Designing a minibinder against a UvrD-like helicase C-terminal domain

The target, a UvrD-like helicase C-terminal domain-containing protein from Actinomycetes, had this sequence: MRSSGIVPWDLAVTPTALTDATVQAVQRLQQRWSSGTVGVIAPEARIAGLRAALNSVPVLTATQFKGLEWDATVLVDPDGIAGEPRGWNGLYVALTRCTQELGQIRVV

The starting binder, a minibinder of 63 residues, had this one: SSYEEAYKRGDSDAQLQFIQNVFDEYLKKATSPKTKKEIKKIIKEWKKVKKIVRLLRKLAAAQ

In silico complex, binder last:
């Protein structure tokens, strides 16, 4: 079922909970989109840590998603993305990469 | 053609509004005039995208 039935979601987590929350979110998305594609978008500073915990989905920066679209994306640490050299346009690109389900995990 | 990309992706009304809400919240928190101007520009463009996509979907659904 495309687009009209899935509400975007937003989680706020502590810094120490971020990786585990992302892993759990990706697992839920992979179950929902088992025939589709799931990706994680994060600021450069978080890529290595997230990739160490997530080996089943792409973990990319907003610039690495150029020209790519996914069934679902998890956008991790939007403050961090907006703080990168591409700034607010990088965040805009990150938010617009999925076709079906969008989630965001904020660090508070 | 930002609206063409959003229409081809099939972004739901909820997703279109969620993206605007993200930038609305950042605008509320922004303290520098430069940051506010950049965010306002994105919001202005996204509002246009939302209007066109919603209209196109209403036209398609009326068939």
């Amino acid at each position: 079922m495309r687009s009209s039935g899935i509400v975007p979601w937003d989680l706020a987590v502590t810094p120490t909970a971020l990786t585990d929350a992302t892993v759990q979110a990706v697992q839920r998305l992979q179950q929902r989109w088992s025939s589709g594609t799931v990706g994680v978008i994060a600021p450069e500073a978080r890529i290595a840590g997230l990739r160490a915990a997530l080996n089943s989905v792409p973990v990319l920066t907003a610039t690495q998603f150029k020209g790519l679209e996914w069934d679902a994306t998890v956008l991790v640490d939007p403050d961090g993305i907006a703080g990168e050299p591409r700034g607010w346009n990088g965040l805009y690109v990150a938010l617009t990469r999925c076709t079906q389900e969008l989630g965001q995990i904020r660090v508070v | 053609s930002s609206y063409e990309e959003a229409y081809k992706r099939g972004d739901s009304d909820a997703q279109l509004q969620f993206i605007q809400n993200v930038f609305d919240e950042y605008l509320k928190k922004a303290t520098s005039p430069k940051t506010k101007k950049e965010i306002k520009k994105i919001i202005k463009e996204w509002k246009k995208v939302k209007k066109i996509v919603r209209l196109l979907r209403k036209l398609a659904a009326a068939q």

The site centered on the target's helical residues W88, N89, L91, Y92, L95 and T96, with P78 and D79 nearby. It extended over strand residues W9, D10, L102 and Q104 and loop residues including P8, E69 and R97 to Q100. The binder met it mainly with its second and third helices. All structures and outcomes here were computed, and none was measured in an assay. Each mutant was made from, and compared with, the best design so far, called the parent. Mutated positions always refer to the binder.

1. The first mutant changed K to E at position 8 and R to P at position 9, in helix 1. K8 had no lasting contact, while R9 lay against target E69, T96 and T99 and hydrogen-bonded to the T96 backbone. With these mutations, predicted binding held steady, and the parent stayed. The binder repositioned, with P9 only grazing the target and E8 free, so the arginine's contacts seemed dispensable.

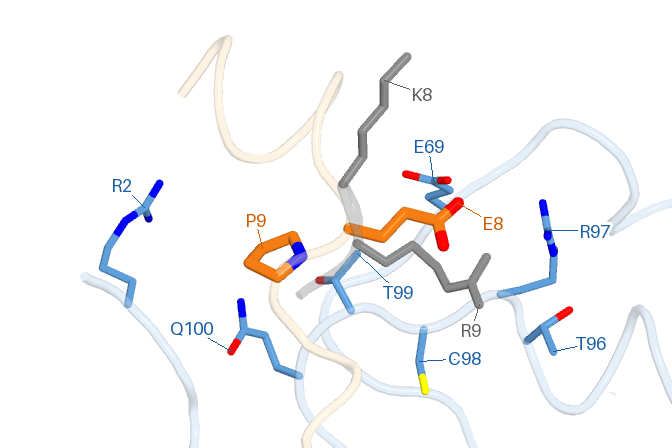
K to E at position 8 and R to P at position 9 near target E69, T96 and T99, with old side chains gray, new ones orange and target residues blue. The close-ups each come from a single predicted structure, whose polar contacts are dashed; the text counts only contacts that most of the models share.

2. Next came Y to F at position 26, in helix 2, and I to V at position 39, in helix 3. Y26 hydrogen-bonded to the side chain and backbone of target D79, and both residues touched target W88. Predicted engagement fell relative to the parent. Both replacements still reached W88, and binder K29 gained a salt bridge to D79, but F26 lacked the hydroxyl for hydrogen bonding. That loss or the smaller valine could have been responsible.

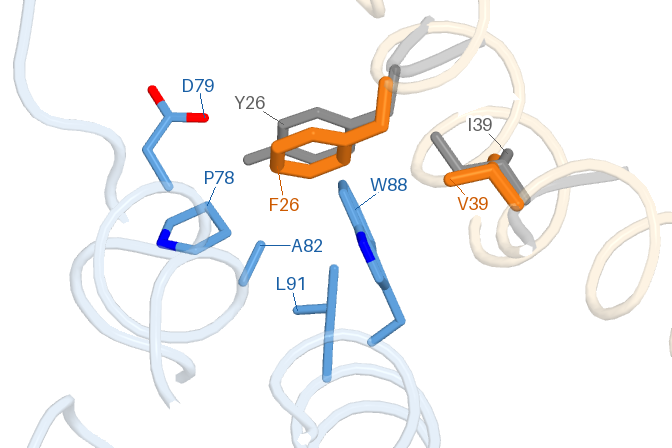
Y to F at position 26 and I to V at position 39, with target D79, W88 and L91.

3. R to E at position 9 reversed the charge of the residue lying against target E69, T96 and T99. This yielded a binder predicted to be equivalent to the parent, and it was not kept. The binder settled differently, leaving E9 without a lasting contact. The starting design evidently depended little on this arginine.

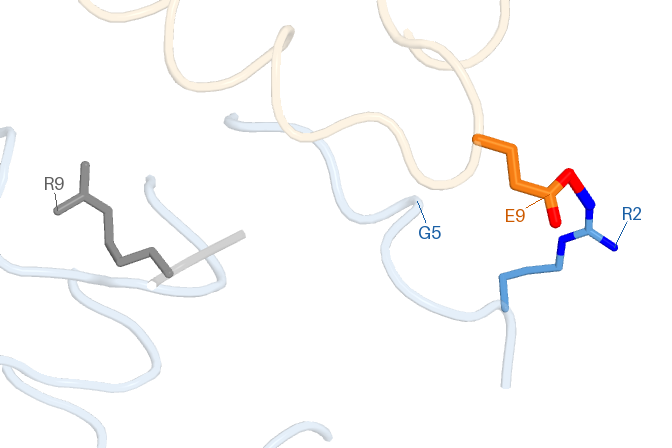
R to E at position 9, with the old binder laid onto the new pose and target R2 and G5 drawn.

4. This mutant combined D to E at position 11, in the loop after helix 1, with F to M at position 23, in helix 2. D11 grazed target C98, while F23 sat against target W88, L91, Y92 and L95. The predicted result was much worse. E11 remained marginal, M23 only brushed L95, and binder F18 lost target W9. Removing a broad ring from this hydrophobic patch was the likelier cause, though it was not tested alone.

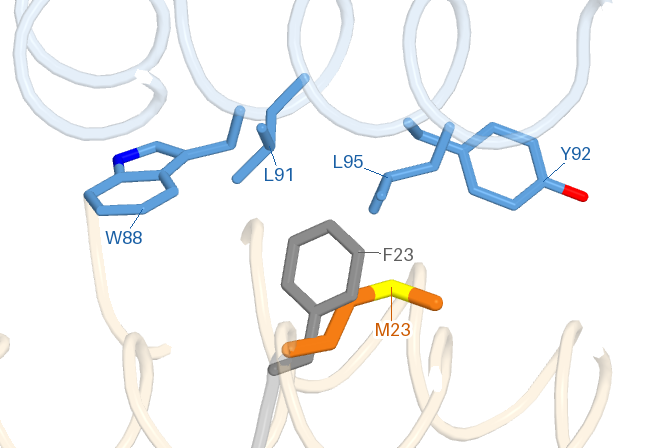
F to M at position 23, with target W88, L91, Y92 and L95.

5. A to F at position 6 enlarged a helix 1 residue that had no regular contact with the target. Predicted binding improved, and this mutant became the parent. F6 rested on target T96, and binder Q15 gained a hydrogen bond to the target's C98 backbone, although binder I19 and I42 lost some packing. The ring probably covered surface that alanine could not reach.

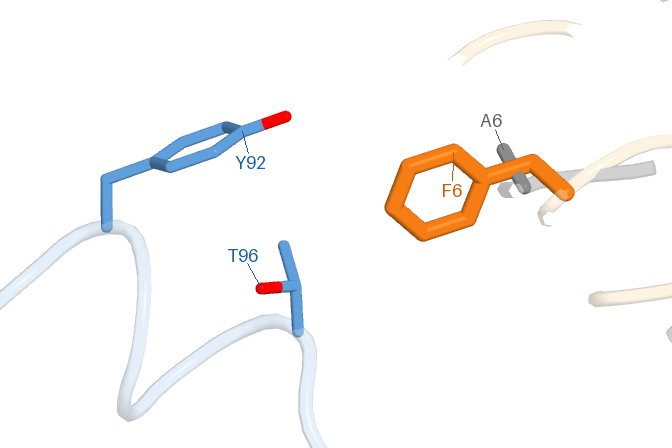
A to F at position 6, with target Y92 and T96.

6. F to L at position 6 was paired with R to N at position 9. F6 touched target T96, and R9 now hydrogen-bonded to the backbone of target T96 and C98. Modelled engagement was reduced. N9 bonded to the target's T99 backbone instead, but L6 made no lasting contact and binder Q15 lost its bond to C98. Since position 9 had tolerated change earlier, losing the ring was the more plausible explanation.

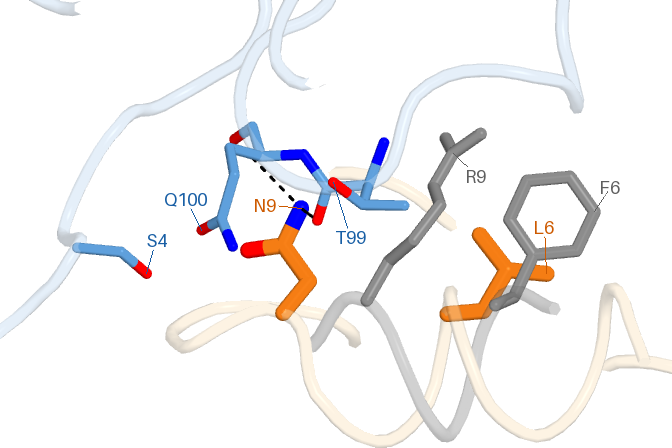
F to L at position 6 and R to N at position 9, with the old binder laid onto the new pose, near target T99 and Q100.

7. Here the mutations were Q to D at position 15, in helix 2, and E to K at position 38, in helix 3. Q15 touched target P8 and L102 and bonded to the C98 backbone, while E38 leaned on target W88. The pair yielded a far looser predicted binder. The mutant could not be placed reliably, so its contacts offered no explanation. Aspartate cannot donate glutamine's hydrogen bond, but either charge change might have mattered.

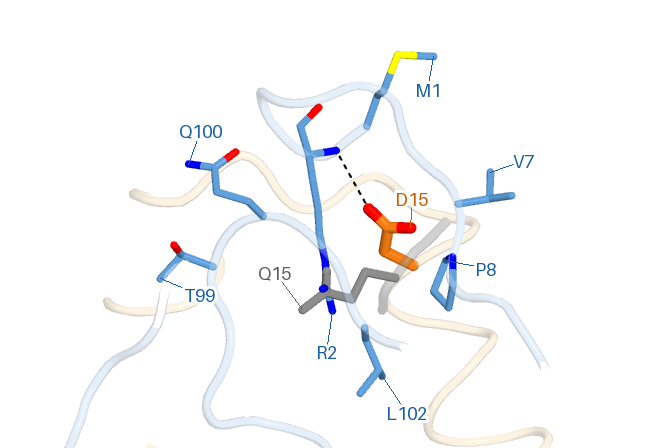
Q to D at position 15, with target P8, T99, Q100 and L102.

8. Q to R at position 15 altered the same neighbor of target P8, C98 and L102, this time alone. In a word, the predicted effect was neutral, and Q15 stayed. R15 kept P8 and L102 and bonded to the backbone of target T99 and Q100. A long hydrogen-bond donor apparently could stand in for glutamine.

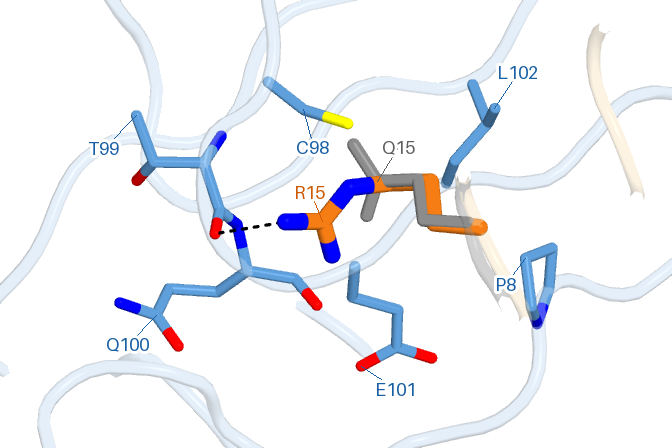
Q to R at position 15, with target P8, T99, Q100 and L102.

9. F to L at position 6 came with E to H at position 38, replacing neighbors of target T96 and W88 respectively. Predicted binding weakened. H38 kept W88 and added a hydrogen bond to target N89, but L6 again lost T96, and binder R9 and Q15 lost their bonds to the target's C98 backbone. The repeat pointed toward leucine being a poor substitute for the ring, without isolating it.

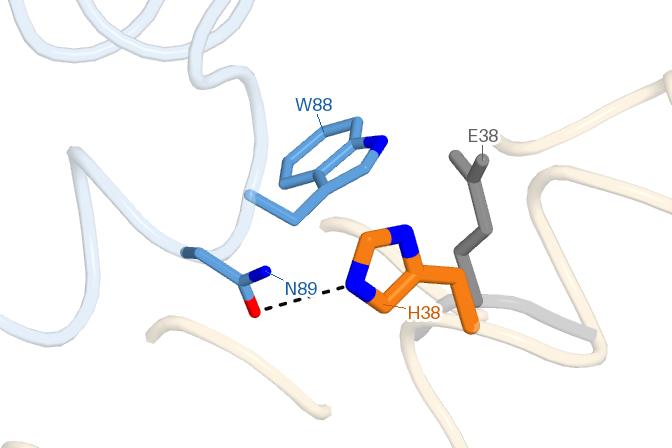
E to H at position 38, with target W88 and N89.

10. K to R at position 8 and D to A at position 11 changed two fringe residues, K8 brushing target M1 and D11 brushing target S3, C98 and T99. Computed engagement was comparable to the parent's, and neither was kept. R8 formed a salt bridge with target E69, A11 touched T99, and binder R9 traded its backbone partners for others and a salt bridge with target D71. Such exposed ion pairs may have gained little over contact with water.

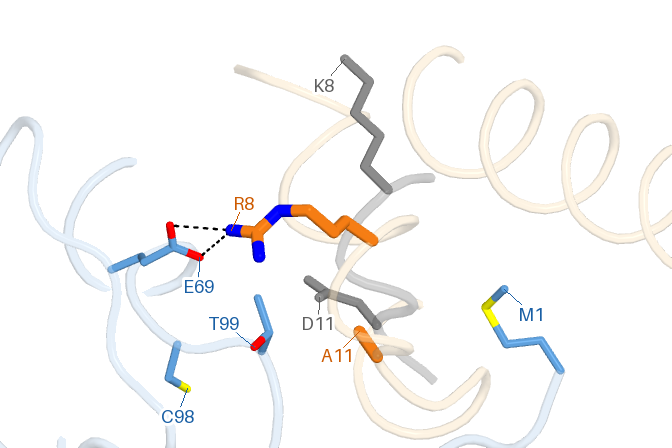
K to R at position 8 and D to A at position 11, with target E69 and T99.

11. The next mutant carried R to L at position 9 and I to L at position 39. R9 bonded to the target's T96 and C98 backbone, and I39 lay against target W88. It was predicted to be a looser binder. L9 made only glancing contacts. L39 still met W88, but binder F23 lost that ring and binder I42 lost target N89. Altered packing around W88 may have contributed, though the two mutations could not be separated.

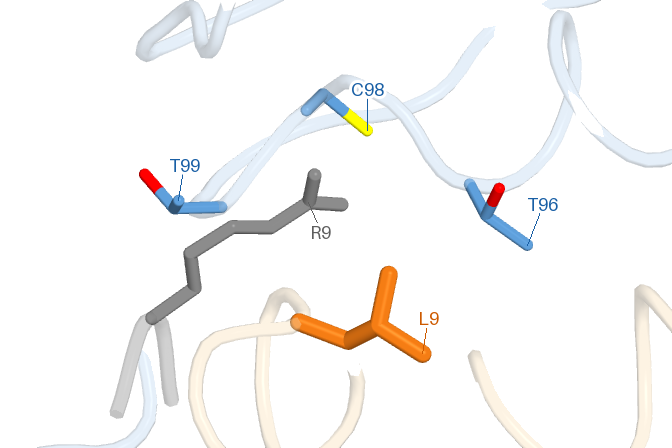
R to L at position 9, with the old binder laid onto the new pose, near target T96, C98 and T99.

12. D to I at position 11 accompanied T to D at position 35, in helix 3. D11 skimmed target S3, C98 and T99, and T35 touched target W88. The predicted verdict was better, and both mutations entered the parent. I11 had no lasting contact, whereas D35 kept the packing and added a hydrogen bond to W88. Binder I19 and I42 also regained target L102 and Y92. A carboxylate suits the indole NH of tryptophan, making D35 the likelier but unproven contributor.

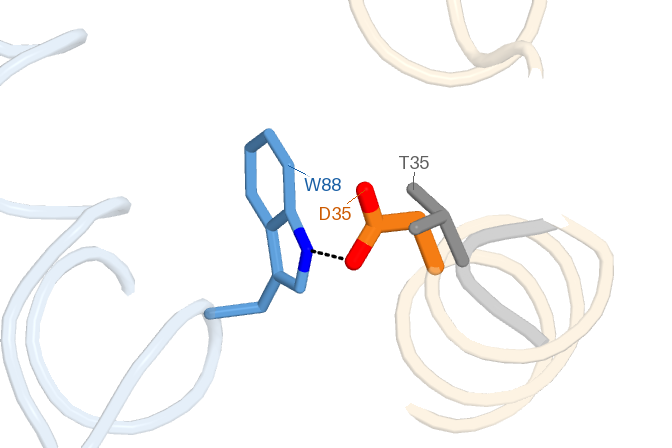
T to D at position 35, with target W88.

13. Y to K at position 26 and E to T at position 38 replaced two neighbors of target W88, the tyrosine also holding target D79 and L91. With this pair, predicted binding declined. K26 formed a salt bridge with D79 and both new residues touched W88, but the L91 contact and the bond to the D79 backbone were gone. Charge pairing seemed not to replace a ring bearing a hydroxyl, although T38 may have shared the blame.

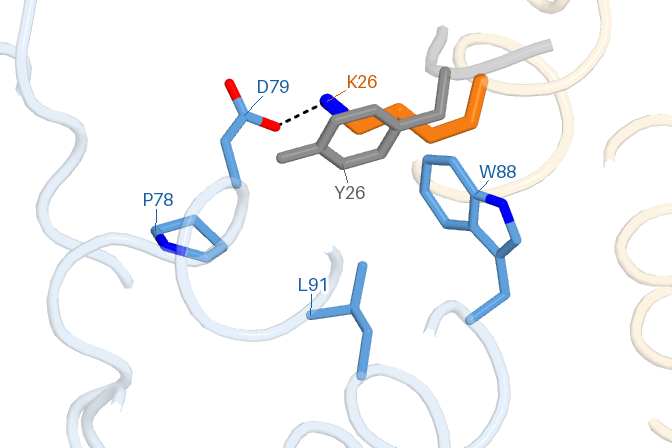
Y to K at position 26, with target D79, W88 and L91.

14. I to T at position 39 made a single change beside target W88. Predicted engagement dropped below the parent's. T39 still touched W88, while binder I19 lost target L102. Threonine is smaller and more polar, so it probably matched the ring less well. The valine and leucine mutants had also lost ground, consistent with a preference for isoleucine's particular size and shape.

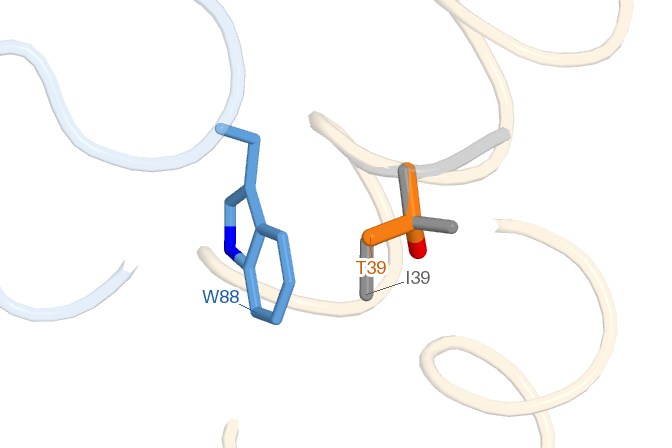
I to T at position 39, with target W88.

15. E to H at position 45 and L to K at position 59 changed two helix 3 residues, neither in regular contact with the target. They yielded a tighter predicted binder, which became the parent. H45 lay against target Y92 and hydrogen-bonded to it, while K59 stayed clear of the target. Histidine offers tyrosine both a ring and a polar partner, so it was the likelier source of the gain, though it was not tested alone.

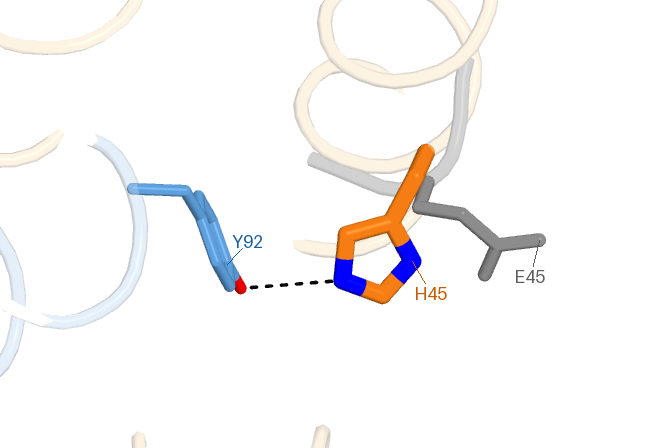
E to H at position 45, with target Y92.

16. W to A at position 46 removed a large helix 3 ring that touched target Y92 and T96. The computed effect was, in a word, neutral, and W46 stayed. A46 only grazed Y92 and binder H45 lost its hydrogen bond, but binder Q15 gained bonds to the backbone of target L95 and C98. Those may have compensated, or the tryptophan contributed less than its size suggested.

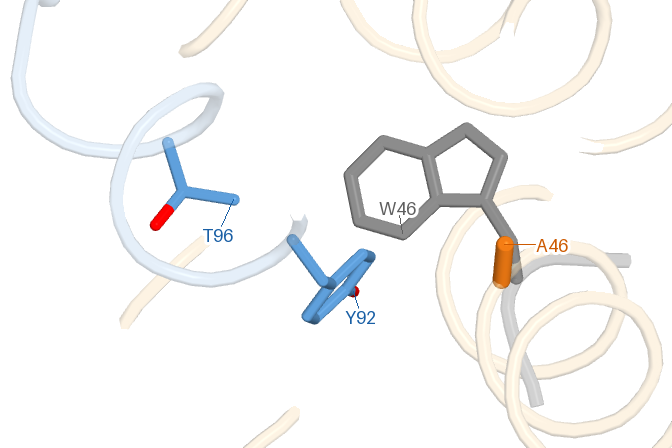
W to A at position 46, with target Y92 and T96.

17. G to Y at position 10, in the loop, was combined with V to M at position 22, in helix 2. G10 skimmed target R2, and V22 sat against target L95. Predicted binding weakened sharply. Y10 reached target M1 and R2, and M22 kept L95 and added target Q104, so the contacts did not explain the loss. The loop may have needed glycine's flexibility, or methionine may have crowded the interface.

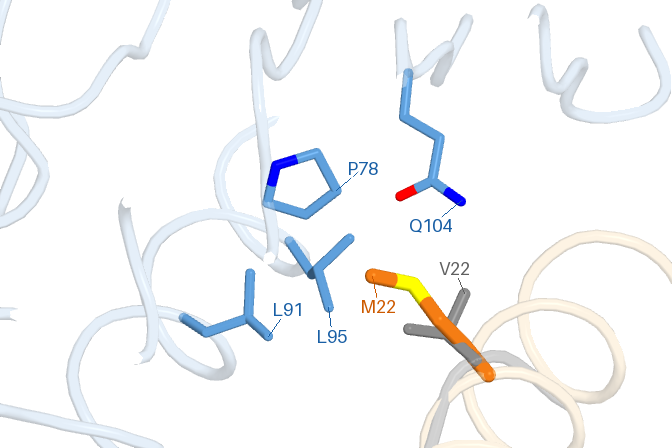
V to M at position 22, with target P78, L91, L95 and Q104.

18. S to N at position 2, in helix 1, and K to A at position 41, in helix 3, changed residues that did not engage the target. Predicted engagement matched the parent's, and neither was adopted. The replacements also stayed off the target, which probably explained the indifference.

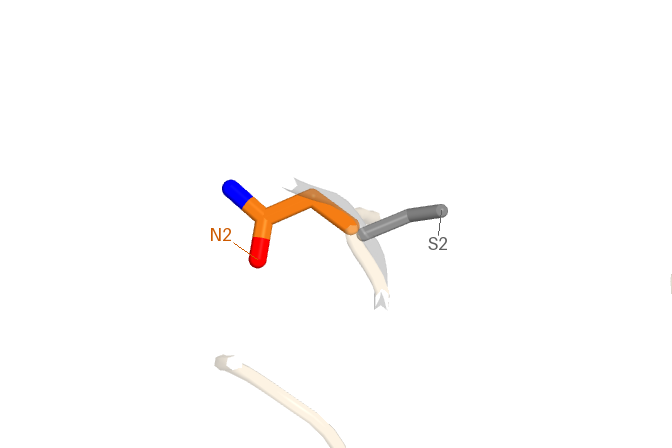
S to N at position 2, with no target residue close enough to draw.

19. D to E at position 13 and A to L at position 14 altered the start of helix 2, where D13 was free and A14 brushed target P8. This yielded a binder modelled as equivalent to the parent, which was retained. E13 stayed free and L14 touched target V7, a peripheral contact that seemed to add little.

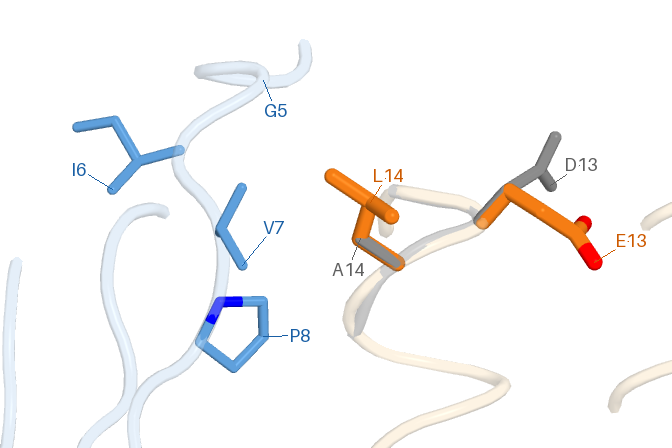
D to E at position 13 and A to L at position 14, with target V7 and P8.

The best design overall was mutant 15, which carried F6, I11, D35, H45 and K59. Its interface was modelled with confidence, and it was predicted to bind far better than the starting design. Its sequence was: SSYEEFYKRGISDAQLQFIQNVFDEYLKKATSPKDKKEIKKIIKHWKKVKKIVRLLRKKAAAQ

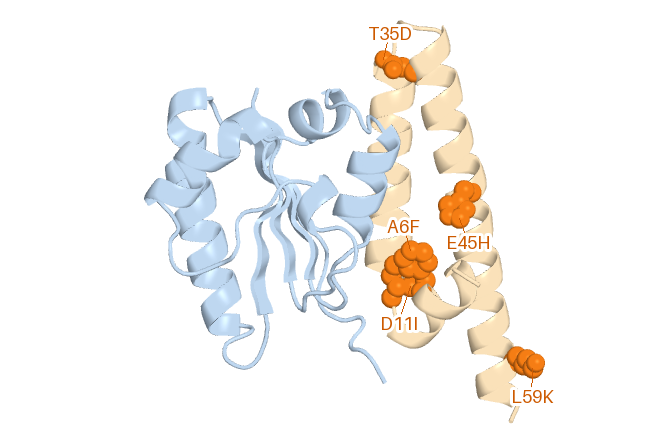
The whole final complex, with the target pale blue, the binder pale orange and side chains that differ from the start as orange spheres.

The predictions favored a hydrophobic center with well-matched polar groups at its rim. Binder F23, I19 and V22 covered target L95 and its neighbors, while binder F18 spanned the target's strands, although F18 and I19 were never varied. Around target W88, the favored residues were isoleucine at binder position 39 and a tyrosine at 26 whose hydroxyl could reach target D79. The predicted gains came with an aromatic ring at position 6 over target T96, a hydrogen-bond acceptor at 35 for W88, and histidine at 45 for target Y92. Only the first of these was isolated. Position 15 accepted either long donor, glutamine or arginine, and positions 9 and 46 each tolerated a drastic single change.

The predictions argued against threonine at position 39 and, less directly, against replacing the rings at 6, 23 and 26 or the glutamate at 38. The steepest predicted losses came with M23 plus E11, D15 plus K38, and Y10 plus M22. Extra salt bridges and peripheral contacts brought no evident benefit, so the favored approach was to preserve the central packing and add partners for the target's aromatic residues.